# Mutating a minibinder against a clostridial FeS cluster biogenesis protein

The starting design was an 82-residue minibinder, modelled with two of its strands alongside strands of an FeS cluster biogenesis domain-containing protein from Clostridium. Nothing was measured in a laboratory: structures and outcomes alike came from computational prediction.

Target sequence: MTREQLEELLNSFIGKKIVIKMNSDYCSCITCMQLKSIEFSEGVKKSRVSSSFIKYSNVSISDEKGRFVIEYEDVENIKYKDTDRSQFYEFQLIYRDGTKIQFYSEEVF

Starting binder sequence: MEIDEKEAFFKFENGEIKIKQKGDKLIIEFKENDMILELDLKKLKIKRNMGFEFKIDDYLHMIKLENEEGESKVVFEIIKLQ

Modelled complex:
Amino acid sequence: MTREQLEELLNSFIGKKIVIKMNSDYCSCITCMQLKSIEFSEGVKKSRVSSSFIKYSNVSISDEKGRFVIEYEDVENIKYKDTDRSQFYEFQLIYRDGTKIQFYSEEVF
Amino acid sequence: MEIDEKEAFFKFENGEIKIKQKGDKLIIEFKENDMILELDLKKLKIKRNMGFEFKIDDYLHMIKLENEEGESKVVFEIIKLQ
């Protein structure tokens, strides 16, 4: 998955109400927003644990009241809504660690 | 802000944030975005940096889940915007 792929996908939802559902082994989250802004941030920071430098790659999605920030380099796959009617999300980010983030259009709810 | 270990919920004084603890689960609710965040405190080994930010009036409320080379950290901050 490329940054450009993710950016194009997220931009297609600007101006729309979305529901975001995240699940991992230790955390679950559900929230909604009317997507207004998408910002990518990349850089290097010094490790607090070692003497080496660590790369970070974040995507921030927000509206006037809230922001959700997550790393995007660990995204292993993107699954889109398909012909399987049991899936109501527009797309899903699947991370190497098994974390899944699902994006729903508010009109489905 | 205080968290009662006996599963009583805690109302945050700045209004729209509710923090409750039910056994090993910490539940954080932000009404402004209809947000529910649930953390499993027994399994809390953060594998992915992520953040949640909410603006209420002139204050920014932040929750950061961080992993730095195996070290897990949960940070709650409130910053006045100028």
């Amino acid at each position: 998955m490329t940054r450009e792929q993710l950016e194009e996908l997220l931009n297609s939802f600007i101006g729309k109400k979305i529901v975001i559902k995240m699940n991992s082994d230790y955390c679950s989250c559900i929230t909604c927003m009317q997507l207004k802004s998408i910002e990518f941030s990349e850089g290097v920071k010094k490790s607090r644990v070692s003497s080496s430098f660590i790369k970070y790659s974040n995507v921030s999605i927000s509206d006037e009241k809230g922001r959700f920030v997550i790393e995007y380099e660990d995204v292993e796959n993107i699954k889109y809504k398909d012909t399987d009617r049991s899936q109501f999300y527009e797309f899903q980010l699947i991370y190497r660690d098994g974390t899944k983030i699902q994006f729903y259009s508010e009109e489905v709810f | 802000m205080e968290i009662d270990e006996k599963e009583a919920f805690f109302k945050f004084e700045n209004g729209e944030i509710k923090i409750k603890q039910k056994g090993d689960k910490l539940i954080i609710e932000f009404k402004e975005n209809d947000m529910i965040l649930e953390l499993d405190l027994k399994k809390l080994k953060i594998k992915r940096n992520m953040g949640f930010e909410f603006k209420i009036d002139d204050y920014l409320h932040m929750i950061k889940l961080e992993n730095e080379e195996g070290e897990s950290k949960v940070v709650f901050e409130i910053i006045k915007l100028q």

Binder strand 4 made backbone hydrogen bonds with target Tyr26, Ser28 and Ile30, and strand 5 with target Lys65, Arg67 and Val69. Their nonpolar side chains met a patch including target Met22, Cys27, Cys29, Phe68 and Ile70, while the connecting loop reached target Asp74 and Asp97. Every mutation below was made in the binder, on the running best, which was initially the starting design.

## p.Lys47Met and p.Phe54Leu

Loop residue Lys47 touched target Asp97 and hydrogen-bonded through its backbone to target Tyr26. Phe54, in strand 5, only grazed target Lys65 and Gly66. With methionine and leucine in their places, the modelled interface deteriorated sharply, and the mutant was dropped. It could not be placed reliably on the target, so the cause remained unclear.

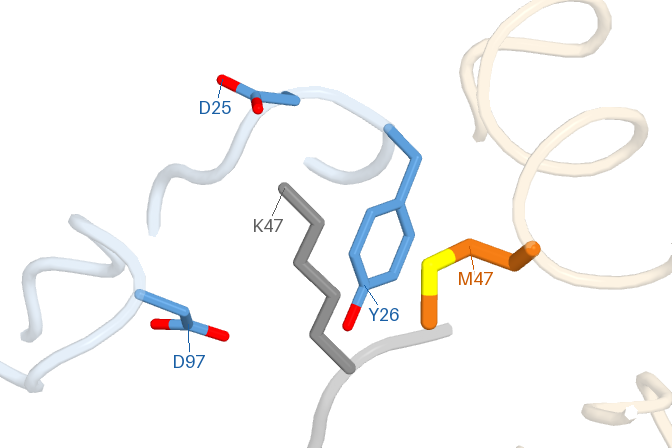
p.Lys47Met, overlaid on the earlier pose near target Asp25, Tyr26 and Asp97, with the old side chain gray, the new one orange and target residues blue. Here and below, any dashes link polar atoms that lie close in one sampled model; the discussion ignores those that don't recur across predictions.

## p.Ile3Tyr

Ile3, in a loop near the amino terminus, had no persistent target contact. The tyrosine mutant performed about the same in silico and was not kept. Tyr3 also stayed clear of the target, which probably explains the tolerance, although a few contacts shifted elsewhere.

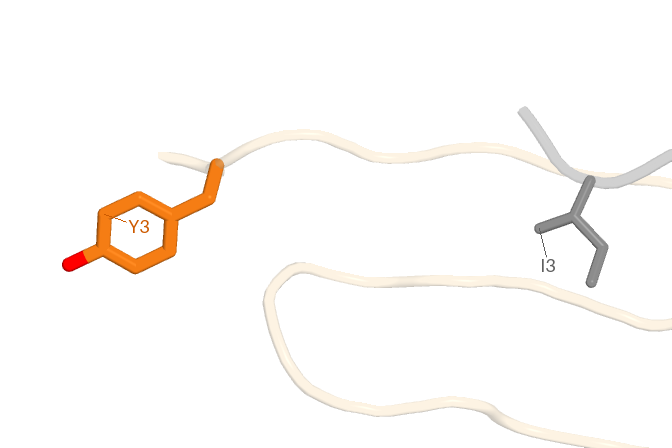
p.Ile3Tyr, with the old binder overlaid on the new pose and no target residue near enough to draw.

## p.Asn33Gln and p.Glu53Asn

The backbone of loop residue Asn33 hydrogen-bonded to target Thr31 and Cys32. Glu53, in strand 5, held target Arg67 through both backbone pairing and a salt bridge. The mutations were predicted to weaken binding and were discarded. No dependable pose emerged. Neutral asparagine cannot form a salt bridge, a plausible cost, but the lengthening of residue 33 may also have mattered.

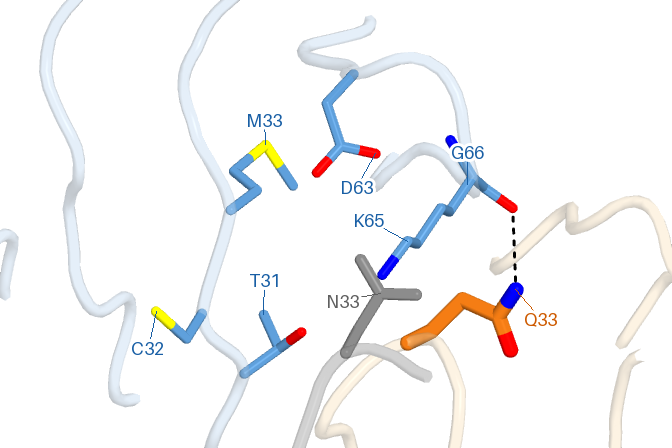
p.Asn33Gln near target Thr31, Cys32, Lys65 and Gly66.

## p.Arg48His and p.Gly51Glu

Loop residue Arg48 formed salt bridges with target Asp74 and Asp97 and touched target Ile70 and Tyr95. Gly51, in strand 5, offered target Val69 only backbone pairing. The modelled interface was essentially unchanged, and the running best stood. His48 lay against target Asp74 and Tyr95 and hydrogen-bonded to target Asp97, perhaps making up for the salt bridges. Glu51 added side-chain contact with target Val69.

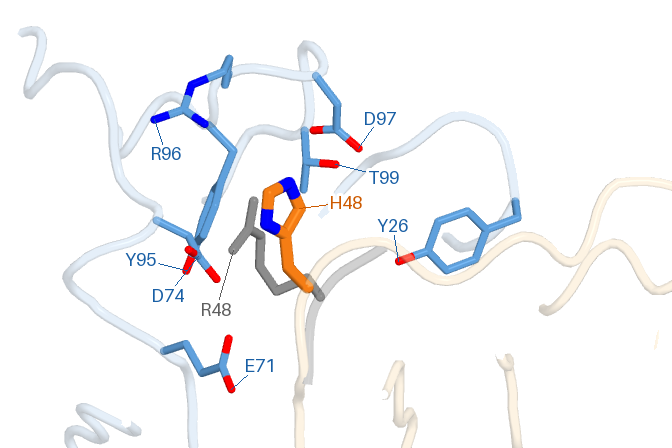
p.Arg48His near target Asp74, Tyr95 and Asp97.

## p.Phe52Trp

Phe52, in strand 5, rested against target Cys29 and Phe68. The tryptophan mutant outperformed the starting design in silico and became the running best. Trp52 kept those contacts and also reached target Met22, so its larger ring system probably covered the nonpolar patch more fully.

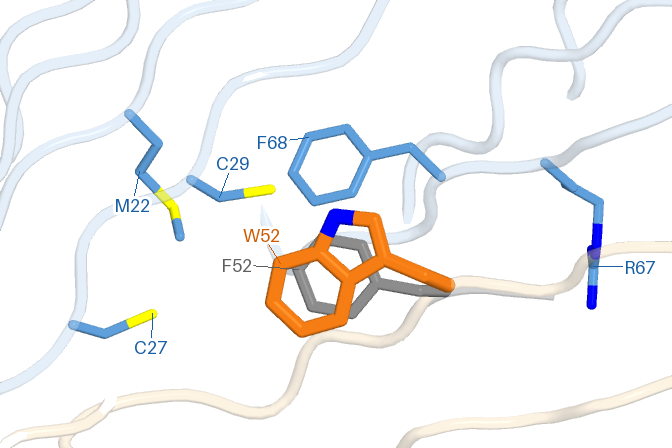
p.Phe52Trp near target Met22, Cys29 and Phe68.

## p.Met35Phe and p.Met50Tyr

Met35, in strand 4, touched target Cys29 and Thr31, while Met50, in strand 5, touched target Met22 and Ile70. Making both aromatic improved the modelled interface, and the pair was carried forward with Trp52. Each ring kept its predecessor's partners. Broad, rigid side chains may have fitted these surfaces better than flexible methionines, though neither mutation was tested alone. Binder Lys47 lost its contacts with target Tyr26 and Asp97, suggesting that they were dispensable.

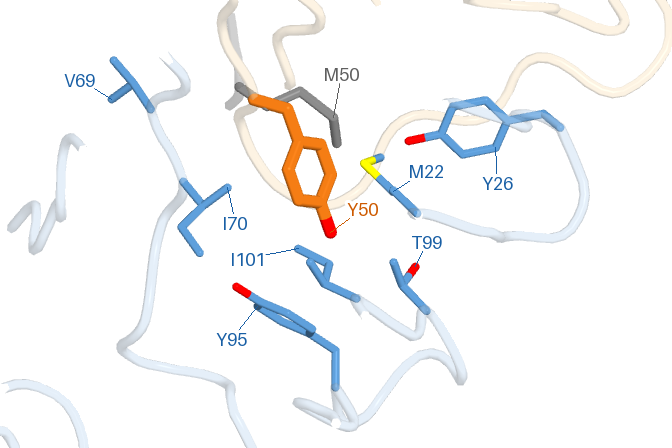
p.Met50Tyr near target Met22, Ile70, Tyr95 and Ile101.

## p.Glu53Lys and p.Phe54Met

Glu53 still formed its salt bridge with target Arg67, and Phe54 now leaned on target Gly66. The mutant carrying lysine and methionine underperformed in silico and was set aside. The binder shifted, leaving neither new residue in lasting contact with the target. Lysine could have been repelled by target Arg67, and loss of the acid would also fit the earlier p.Glu53Asn result. However, both mutants that replaced Phe54 also fared poorly, so either position could have been responsible.

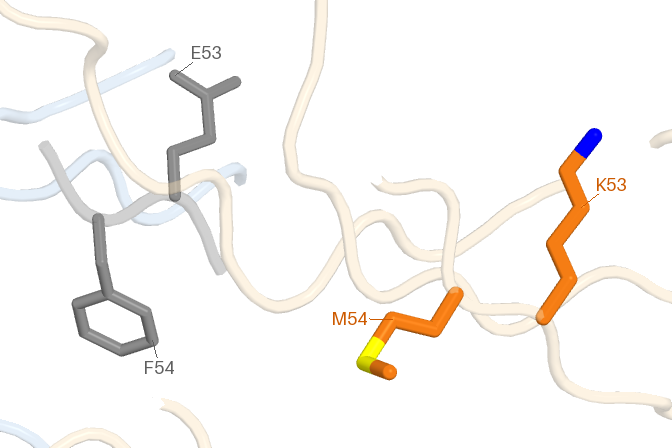
p.Glu53Lys and p.Phe54Met, with the old binder overlaid on the new pose and no target residue near enough to draw.

## p.Ile36Leu and p.Tyr50Phe

Ile36, in strand 4, paired through its backbone with target Ile30, and Tyr50 lay against target Met22 and Ile70. Predicted binding held level with leucine and phenylalanine, and neither was adopted. Leu36 preserved the pairing. Phe50 additionally touched target Phe68, Tyr95 and Ile101, without evident benefit. The tyrosine hydroxyl therefore seemed unnecessary at this largely nonpolar site.

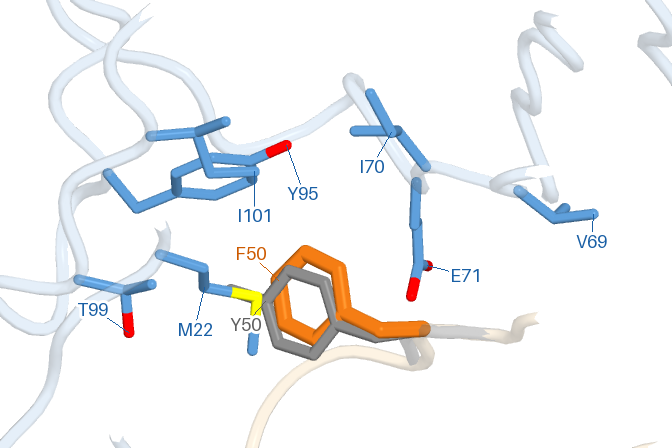
p.Tyr50Phe near target Met22, Ile70, Tyr95 and Ile101.

## p.Asn33Arg and p.Glu69Asp

By now Asn33 only brushed target Thr31, Cys32, Lys65 and Gly66, while loop residue Glu69 touched target Val49. These mutations were predicted to weaken binding greatly and were rejected. The binder adopted a different pose, with Asp69 disengaged and Arg33 forming salt bridges to target Glu71, Asp74 and Asp97. The added positive charge may have drawn the loop toward that acidic cluster, at the expense of the original fit.

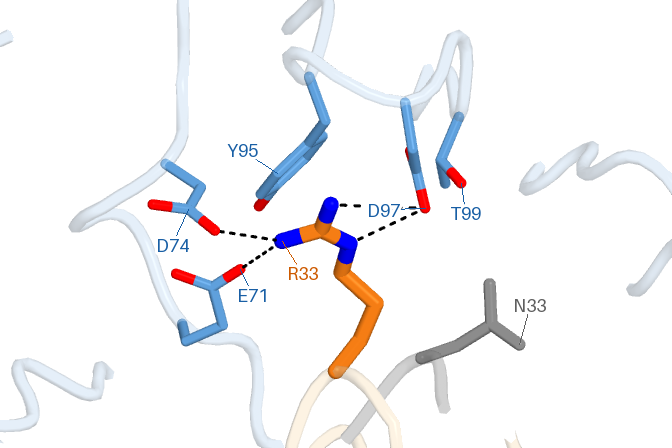
p.Asn33Arg near target Glu71, Asp74 and Asp97, with the old binder overlaid on the new pose.

## p.Asn33Thr and p.Tyr50Asp

Asn33, with its glancing contacts, became threonine, and Tyr50, lying against target Met22 and Ile70, became aspartate. A large deterioration of the modelled interface followed, leaving the running best in place. In a shifted pose, Thr33 touched target Lys65 and Asp50 made no lasting contact. A short, charged side chain probably suited this nonpolar site poorly, unlike methionine, tyrosine or phenylalanine. Still, every mutant that replaced Asn33 had underperformed, so threonine may have contributed.

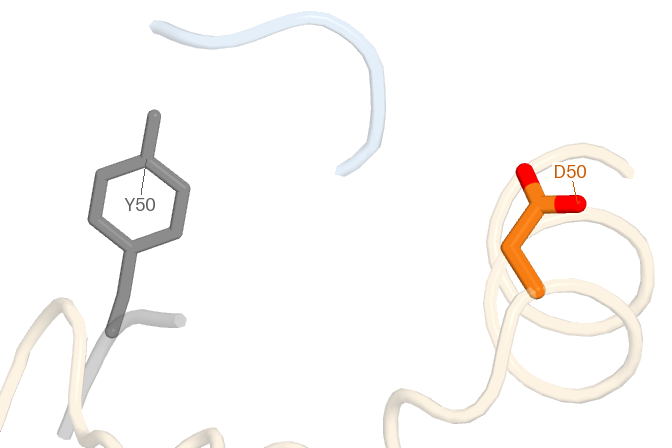
p.Tyr50Asp, with the old binder overlaid on the new pose and no target residue near enough to draw.

## p.Leu37Met and p.Gly51Met

Leu37, in strand 4, touched target Cys29, and Gly51 met target Val69 through its backbone alone. Methionine at both positions was predicted to strengthen binding, making this mutant the running best. Met37 spanned target Cys27 and Cys29, while Met51 kept the backbone pairing and laid its side chain against target Val69. Greater nonpolar coverage was the likely benefit, though the two mutations could not be separated. Glu51 had also reached that valine without a net gain, so contact alone was apparently insufficient.

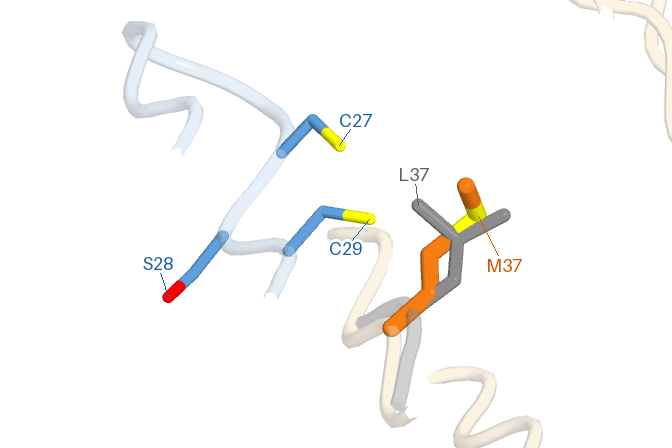
p.Leu37Met near target Cys27, Ser28 and Cys29.

## p.Glu69Asp

In the new running best, Glu69 hydrogen-bonded to target Ser47 and touched target Val49 and Ile54. Shortening it to aspartate made no appreciable difference in silico, and glutamate was retained. Asp69 merely skimmed target Val49, so the lost contacts probably contributed little. This pointed to Arg33 as the likelier culprit in the earlier pairing, although the background had since changed.

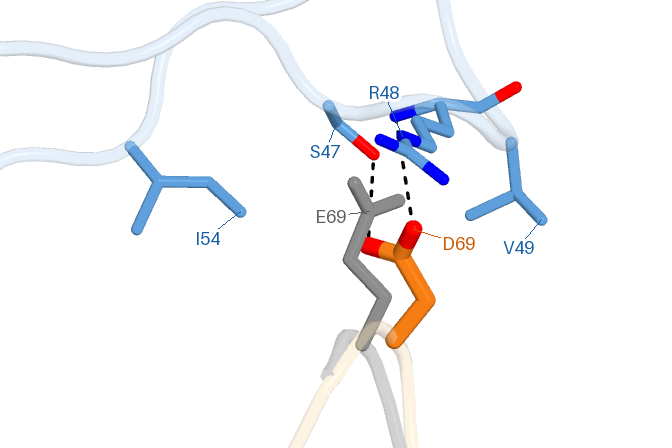
p.Glu69Asp near target Ser47, Arg48, Val49 and Ile54.

## p.Lys47Glu and p.Glu69Asp

Lys47, again touching target Asp97, had its charge reversed, while Glu69, beside target Ser47, Val49 and Ile54, was shortened. The mutant matched the running best in silico and was not kept. Asp69 again made only slight contact, and Glu47 sat near the like-charged target Asp97. Solvent may have screened the repulsion. This tolerance suggested that losing the lysine's charge did not by itself explain the first mutant's result.

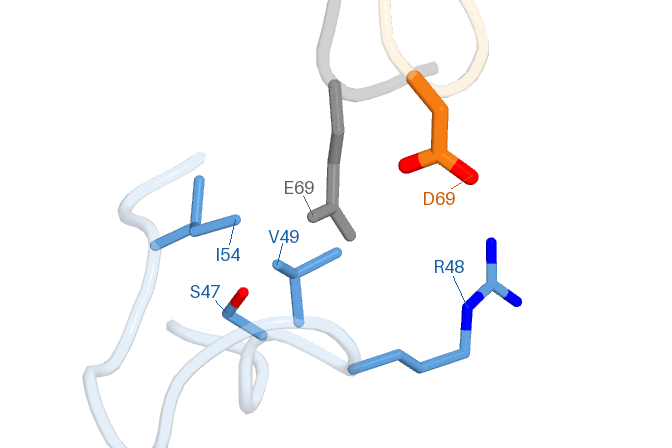
p.Glu69Asp near target Ser47, Arg48, Val49 and Ile54.

## p.Asp40Asn and p.Arg48His

Asp40, in strand 4, lay against target Tyr26 and paired with its backbone, while Arg48 formed a salt bridge with target Asp74. With asparagine and histidine, the modelled interface neither improved nor deteriorated, so the running best remained. Asn40 reproduced the aspartate's contacts, which apparently needed no charge. His48 hydrogen-bonded to target Asp74 and touched target Tyr95.

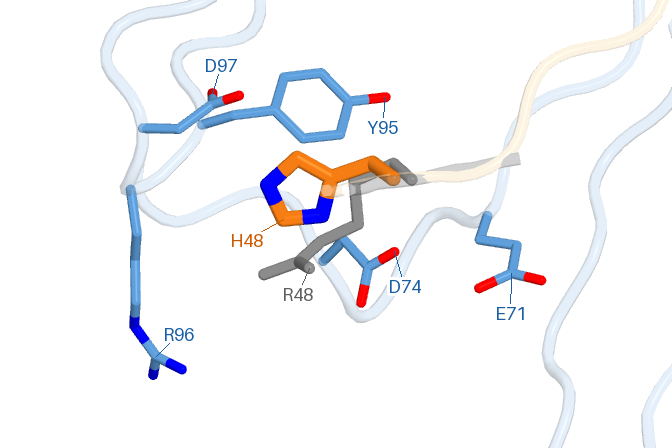
p.Arg48His near target Asp74, Tyr95 and Asp97.

## p.Ile36Leu

Ile36 now met target Ile30 with both backbone and side chain. Leucine left predicted binding about the same and was not adopted. The side-chain contact disappeared but the strand pairing survived, suggesting that the backbone did most of the work here.

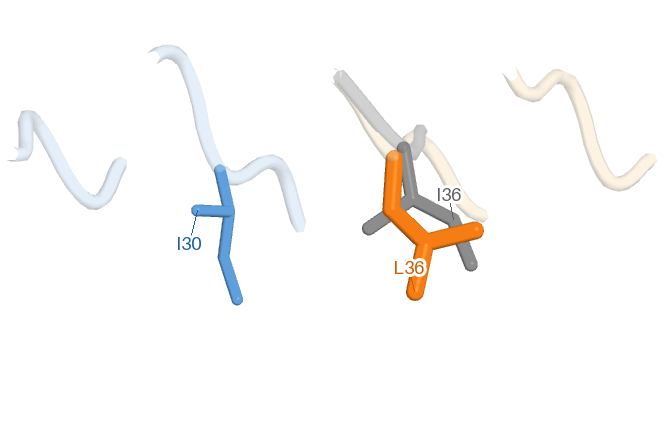
p.Ile36Leu beside target Ile30.

## p.Arg48His and p.Glu69Asp

This mutant replaced Arg48, the salt-bridge partner of target Asp74, and Glu69, which touched target Ser47, Val49 and Ile54. It performed on a par with the running best in silico and was passed over. His48 again engaged target Asp74 and Tyr95, while Asp69 hydrogen-bonded to target Ser47 and touched target Arg48 and Val49. Both loop positions seemed able to accommodate shorter polar side chains.

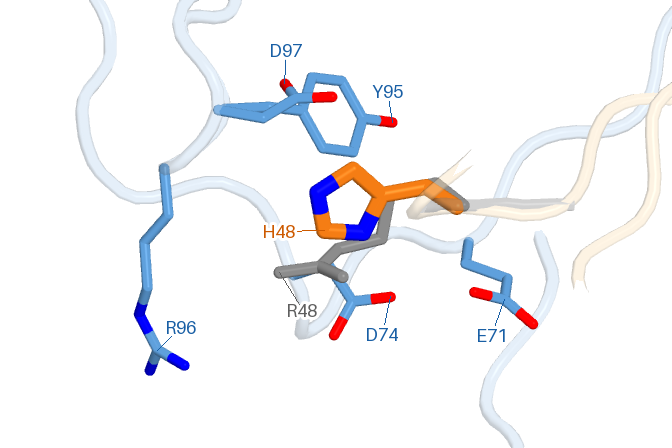
p.Arg48His near target Asp74, Tyr95 and Asp97.

## p.Phe30Tyr and p.Arg48His

Phe30, in strand 3, had no persistent target contact, whereas Arg48 bridged to target Asp74. The mutations left the modelled interface much as it was and were not retained. Tyr30 stayed off the target. His48 once more hydrogen-bonded to target Asp74 and touched target Tyr95, probably an even exchange for the salt bridge.

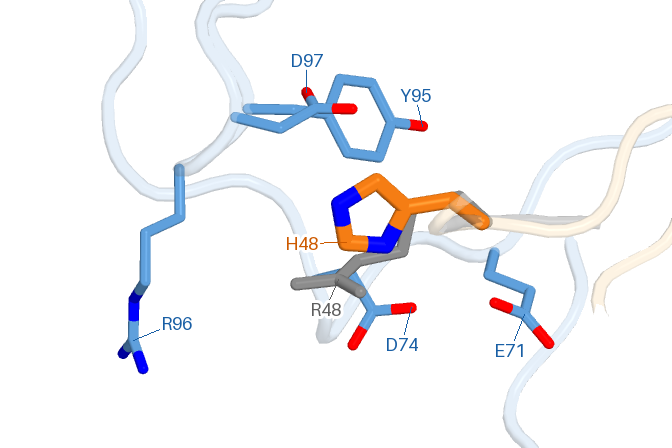
p.Arg48His near target Asp74, Tyr95 and Asp97.

## The resulting design

The overall best carried p.Met35Phe, p.Leu37Met, p.Met50Tyr, p.Gly51Met and p.Phe52Trp. It far outperformed the starting design in silico, and its interface was predicted with confidence.

Final binder sequence: MEIDEKEAFFKFENGEIKIKQKGDKLIIEFKENDFIMELDLKKLKIKRNYMWEFKIDDYLHMIKLENEEGESKVVFEIIKLQ

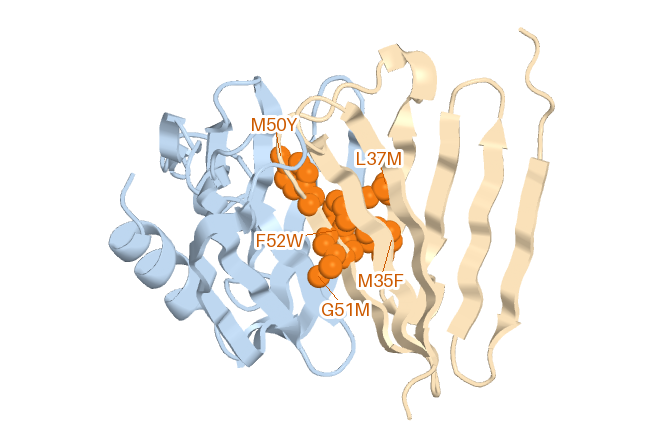
The final complex, with the target pale blue, the binder pale orange and side chains that differ from the start as orange spheres.

## What this target wants from a binder

The predictions favored two binder strands paired with the target's backbone and furnished with large hydrophobic side chains. The clearest case was tryptophan at binder position 52, which finally covered target Met22, Cys29, Thr31 and Phe68 and hydrogen-bonded to that threonine. Aromatic rings suited position 35, over target Cys29 and Thr31, and position 50, over target Met22 and Ile70. Methionines suited position 37, beside target Cys27 and Cys29, and position 51, against target Val69. These four gained only in pairs, so their individual shares remained unknown.

The loops were forgiving at several sites: binder position 48 accepted arginine or histidine facing target Asp74, position 47 lysine or glutamate, and position 69 either acid. The predictions favored keeping binder Glu53 opposite target Arg67 and leaving binder Asn33 and Phe54 alone. Though the evidence came from double mutants, they argued most strongly against arginine at binder position 33 and against a short, charged side chain at position 50, in the nonpolar patch.